Shaping a nanobody against an inorganic pyrophosphatase

An aspartate, set between a glycine and a proline in a strongly acidic loop, marked the site studied here. The target was an inorganic pyrophosphatase from the Patescibacteria group, and the binder was a nanobody. All structures and outcomes came from computation, and none from experiment.

Target sequence: MEIKIFIEIPKGSRQKYELNEETGQIELDRTIYGPVYFPFEYGYIKNTLADDGDPLDALILTNEATFPGCTVLARIIGMLVMEDESGIDNKILAVPVSKINPAYSHINDISDLTDYEKNLIKEFFEVYKRMEPNKWVKVEGFADKERAIKEVEKTKNNYEKI

Starting nanobody: QVQLVESGGGLVQAGGSLRLSCAASGRTFSTYSMGWFRQAQGKEREFVATILSDGGRTYYTNSVKGRFTISRDDATNTVYLQMNSLKPEDTAIYYCAAQRGKRLFSAYKPRFYDYWGQGTQVTVSS

Predicted complex (target, then binder):
């Protein structure tokens, strides 16, 4: 399954950007409090509505950064299952489609990631809000590609109903 | 789950001021992003202002920026819209709305709001 991900936070950034659709401008939402940096490209899947009322979040597992507001065509490989103070907050894991970047063509699901890569993602999300008042994260683990696709389909259906 | 009741509408002369209030009932008012929308005769409902649950950030449509101020009081579960320097084109039914989302991209669009008040009429005479 191919999905379009709108990038809000490039790899290596502490700066959380967002699009102001009223003005068309990319605005800085906030700087992450802790001395931690996003390990991969981070944003959301267009035309989705998760149970928390926001678009479904996603990571693109690449070593090269794009920029805030870049849209990347990616393919789903799995999902990080987690919860925060606002409820369920799962993250889709994806890689660029091969025609955009063939360097990730060998990654098809979670099992193709190293233990280090999986642990890096888990640790980042468990700690990145720790310095923020009244914010917390609890990571349950990882889900396979099939479950991630079902989540994306559910959130696309939710979006279409409104 | 959440009920919203607007008040404070009425008739006012151009250049005047009104303050709209929106009383919310429900268990976790502070977790909702709140918005004001308006609908003029024969037009679609349009965004006026929002105050996000995440950090209390505020945003306004261009035509009201500098004249209108949205605020919230979580202790009384109330959202306000202070409307100054009113113009005849501000005439509309004003609706209070609530959503679970905390992102700006959804704050401008009525379809993302789960709960709505009944509306209060604001009429600005020349």

That aspartate, target D54, lay against the nanobody's third binding loop, CDR3, while CDR2 reached target E18, D29 and R30. Numbering ran sequentially along each chain, without an antibody scheme. Every replacement was made in the nanobody, on the running best of the moment.

The first step, R100I, replaced a CDR3 arginine that hydrogen-bonded to the backbone of target D51. It ranked worse than the start, and no reliable pose emerged. Isoleucine's side chain cannot hydrogen-bond, so it probably suited this polar loop poorly.

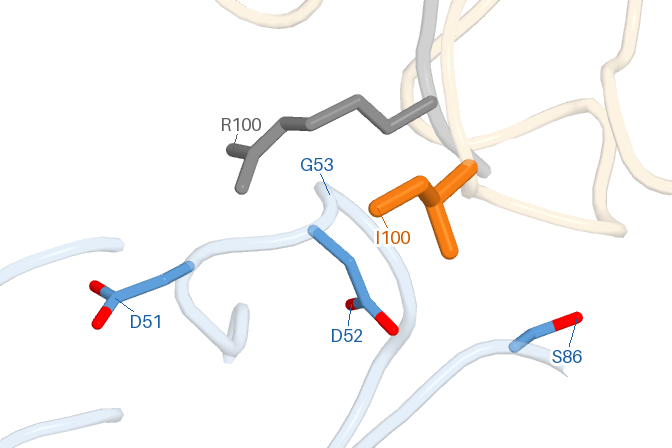
R100I near target D51, D52, G53 and S86, with the old side chain gray, the new one orange and target residues blue. Here and below, any dashes link polar atoms that lie close in one sampled model; the description keeps to bonds found in a majority of the models.

G101N+R103S changed a glycine that grazed the acidic loop and an arginine that formed salt bridges with target E8 and D57 and rested on D54. The pair ranked far worse and could not be placed with confidence. Losing a positive charge among carboxylates was a plausible cause, although neither replacement was tested alone.

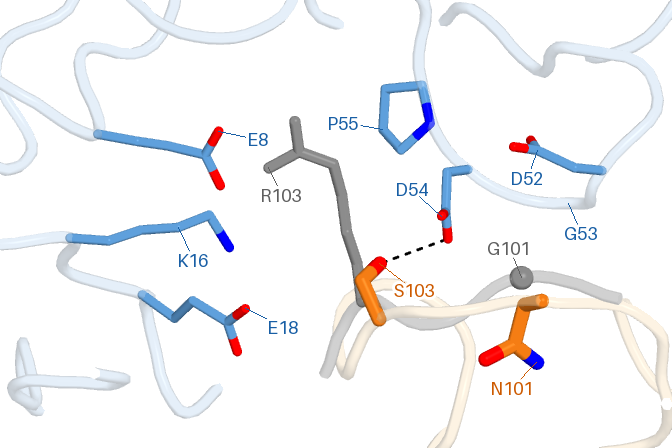
G101N+R103S with target E8, K16, E18 and D52 through P55.

Next came L104N+F105H, also in CDR3. The leucine had lain against target E18 and N20, its backbone bonded to E18, and the phenylalanine against target P55. This design ranked better and became the running best. N104 hydrogen-bonded to target E18 and the backbone of L19 and E21, while H105 bonded to target E8 and nestled among E18, E21, Y44 and P55. Polar side chains seemed to suit this patch, even though nanobody R103 and K109 lost their salt bridges to target E8 and E21, respectively.

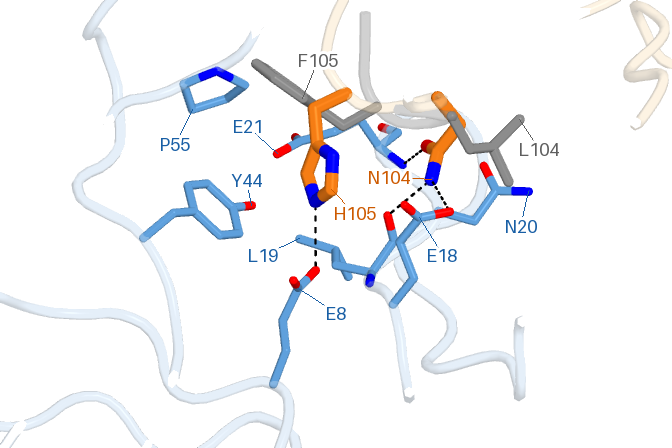
L104N+F105H among target E8, E18 through E21, Y44 and P55.

G55R put an arginine in CDR2, where the glycine had made no lasting contact. It ranked better and was carried forward. R55 formed a salt bridge with target D29 and leaned on R30. Reaching the aspartate apparently outweighed any repulsion from nearby target R30 and K135.

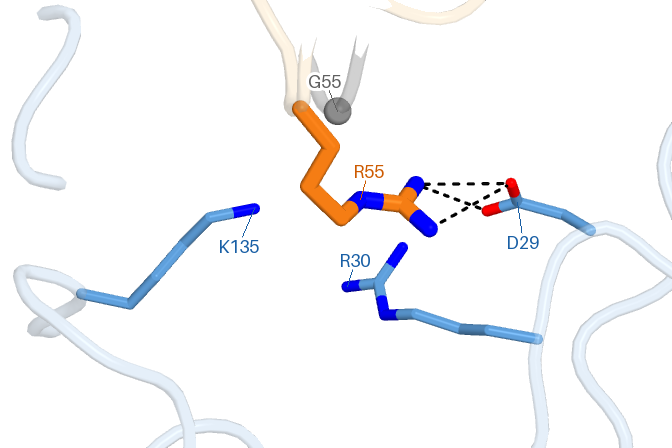
G55R beside target D29, R30 and K135.

K102M replaced a CDR3 lysine that paired with target D84, hydrogen-bonded to S86 and held D54 through its backbone. The result ranked worse. Methionine kept the backbone bond and still touched target S86, but the side chain's polar contacts vanished, suggesting that the lysine's charged tip mattered.

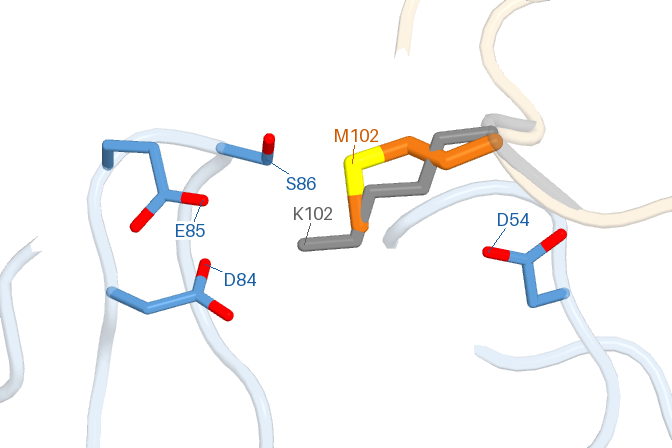
K102M with target D54, D84, E85 and S86.

In CDR2, R57Y exchanged an arginine that formed salt bridges with target E18 and D29. The tyrosine ranked worse. It lay against target D29 and bonded to its backbone, while nanobody R55 shifted from D29 to target Y33 and E132. A neutral ring was probably a poor substitute for a charge between these acids.

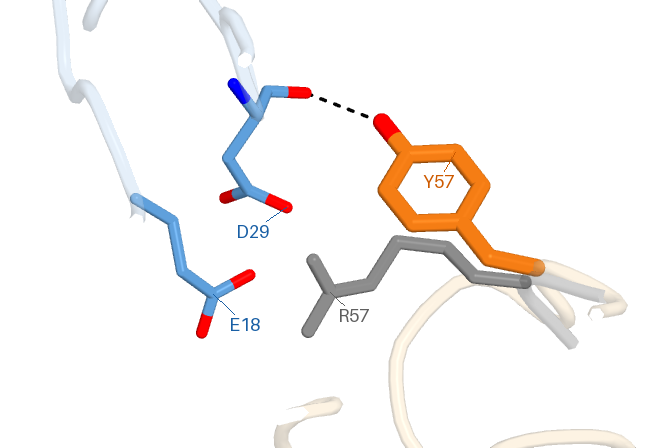
R57Y beside target E18 and D29.

R100T returned to the arginine that bonded to the backbone of target D51. It ranked about level with the running best, which kept R100. Threonine bonded to the backbone of neighboring target D52 instead. Set beside the isoleucine result, this hinted that a hydrogen bond mattered more here than charge or length.

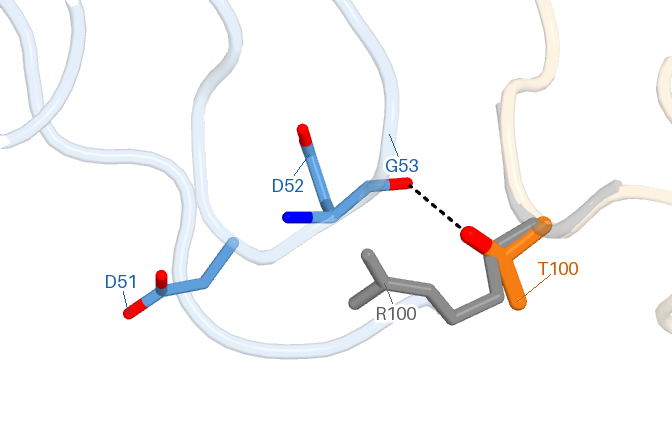
R100T next to target D51, D52 and G53.

With R57H, histidine took the place of the arginine paired with target E18 and D29. This step ranked worse. H57 touched and hydrogen-bonded to target D29 but made no salt bridge. Shorter and mostly neutral, it likely shared tyrosine's inability to complement the acids.

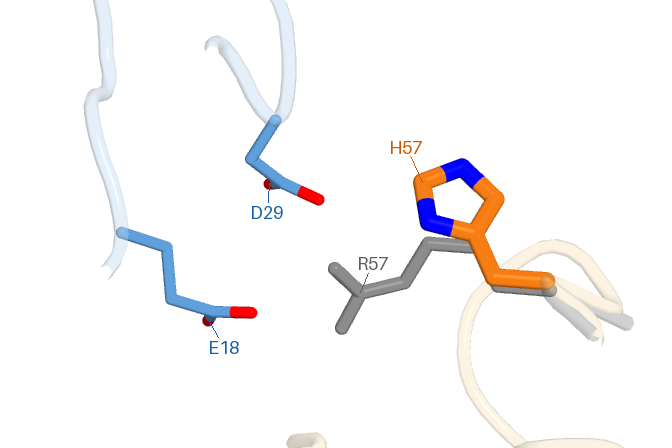
R57H beside target E18 and D29.

Y59T shortened a CDR2 tyrosine that only brushed target E18, N20 and E27. The design ranked worse. T59 gained a hydrogen bond to target N20 and contact with E22, but nanobody N104 lost its bonds to target E18, L19 and E21. The disturbance in CDR3 may have cost more than the local gain.

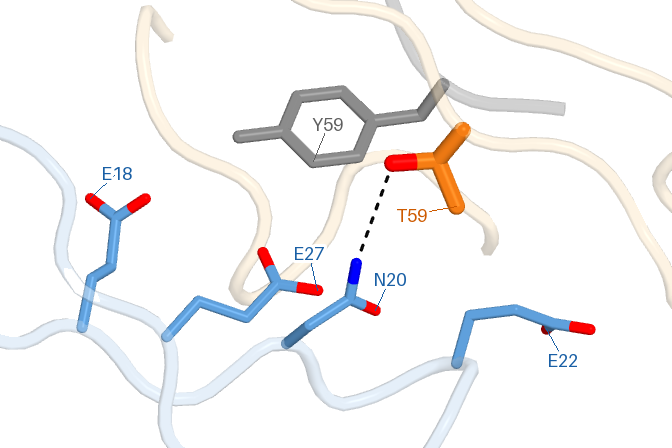
Y59T with target E18, N20, E22 and E27.

R57V+K102Y replaced both the arginine paired with target E18 and D29 and the lysine paired with target D84. Together they ranked far worse, leaving no trustworthy pose. Their shares could not be separated, but the result agreed with the earlier losses of charge at each position.

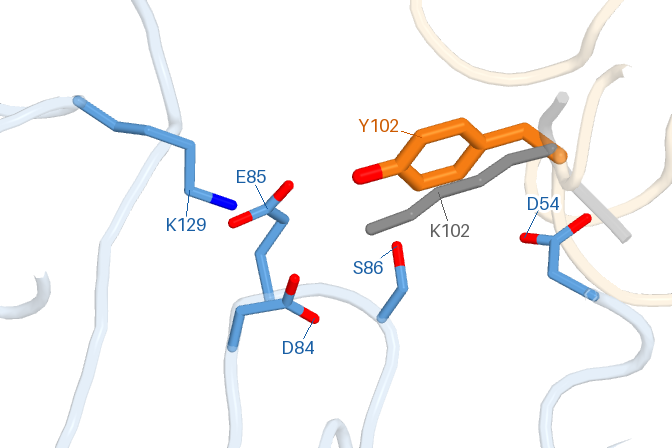
K102Y laid onto the earlier design's pose, near target D54, D84, E85, S86 and K129.

R55G+F112Y removed the arginine paired with target D29 and added a hydroxyl to a CDR3 ring resting on target L49, Y159 and I162. This combination ranked far worse. G55 made no stable contact, while Y112 bonded to the backbone of target T48 and lay on L49, P55 and Y159. Undoing G55R probably explained part of the drop, and the tyrosine's own effect remained unknown.

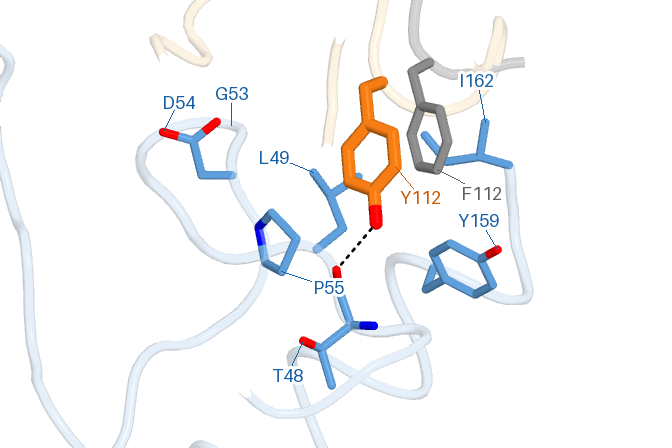
F112Y among target T48, L49, P55, Y159 and I162.

R55S changed only the arginine that paired with target D29 and leaned on R30. Serine ranked worse. It scarcely reached target D29, which supported the idea that this position needed length and positive charge.

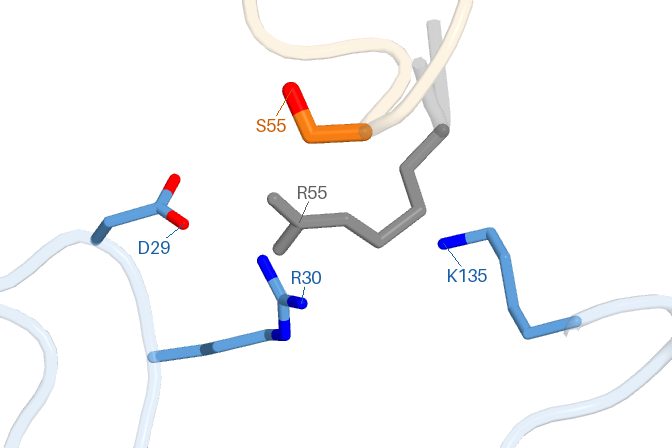
R55S near target D29, R30 and K135.

H105F restored the original phenylalanine where histidine had bonded to target E8 and touched E18, E21, Y44 and P55. The reversal ranked worse. The ring now met only target E21 and P55, and nanobody R103 and S106 lost bonds to the target backbone, although R103 regained target E8. Because N104 stayed, this step showed that the histidine itself contributed, probably by combining a flat ring with a hydrogen bond.

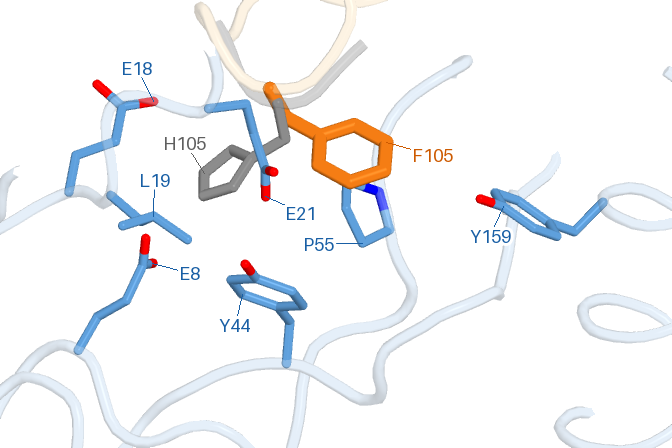
H105F among target E8, E18, E21, Y44 and P55.

Q99N trimmed a CDR3 glutamine that lightly touched target G53. The ranking was essentially unchanged, and Q99 stayed. Asparagine made the same glancing contact, so little seemed to depend on the length of this amide.

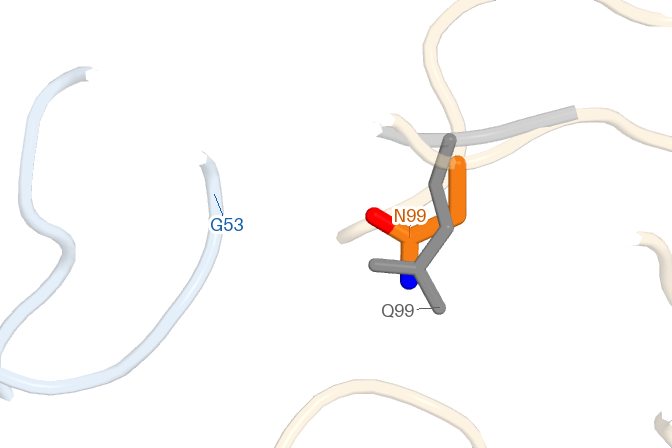
Q99N beside target G53.

R100N+Y108K altered the arginine bonded to the backbone of target D51 and a CDR3 tyrosine that bonded to target N20 and lay across E21 and E22. The variant ranked far worse, and its pose was too uncertain to read. Since position 100 had tolerated threonine, suspicion fell on the lost ring, but asparagine could not be cleared.

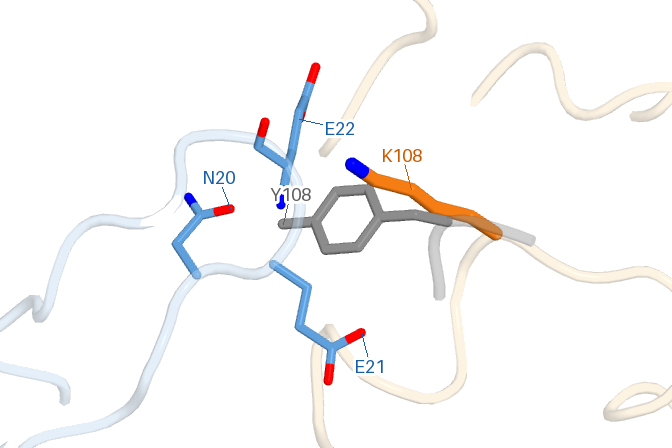
Y108K with target N20, E21 and E22.

S106Y enlarged a CDR3 serine that hydrogen-bonded to the backbone of target G53. It ranked better and became the running best. Y106 bonded to the backbone of target T48 and spread over T48, L49, D54, P55 and Y159, while nanobody K102 lost its hydrogen bond to target S86. The ring probably filled space that serine had left open, while still offering a hydroxyl.

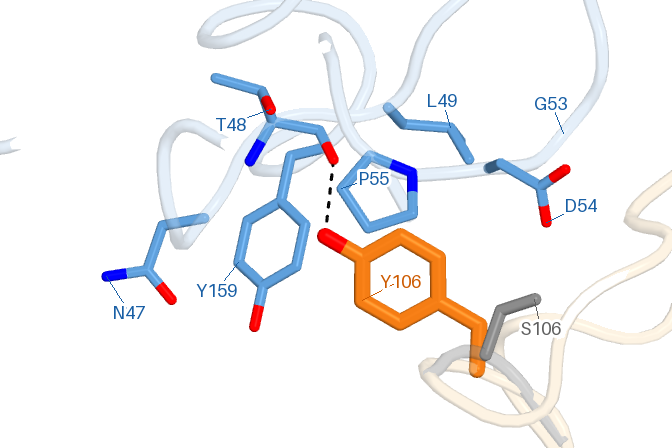
S106Y among target T48, L49, G53, D54, P55 and Y159.

The overall best design carried G55R+L104N+F105H+S106Y. It ranked far better than the start, and its interface was predicted with confidence.

Final nanobody: QVQLVESGGGLVQAGGSLRLSCAASGRTFSTYSMGWFRQAQGKEREFVATILSDRGRTYYTNSVKGRFTISRDDATNTVYLQMNSLKPEDTAIYYCAAQRGKRNHYAYKPRFYDYWGQGTQVTVSS

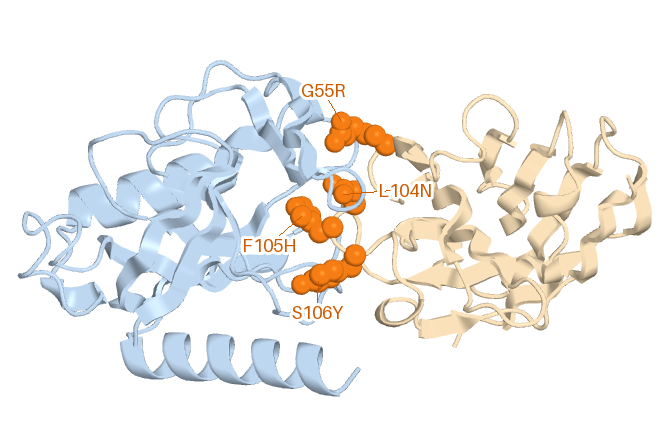
The whole final complex, with the target pale blue, the nanobody pale orange and side chains that differ from the start as orange spheres.

The predictions favored long, positive side chains facing this target's acids: nanobody R55 at target D29, R57 at target E18 and D29, and K102 at target D84 and E85. Nanobody R103, paired with target D54 and D57, probably belonged with them, though it was never changed alone. In the middle of CDR3, they favored rings that could both pack and hydrogen-bond, namely H105 and Y106. Nanobody N104, Y108 and F112 also carried the modelled interface, on less direct evidence, while position 100 accepted arginine or threonine, each bonded to the target backbone.

The changes to avoid, by these predictions, were neutral replacements at nanobody positions 55, 57 and 102, purely hydrophobic side chains at 100 and 105, and shrinking Y59 to threonine, which gained local contacts while others were lost in CDR3.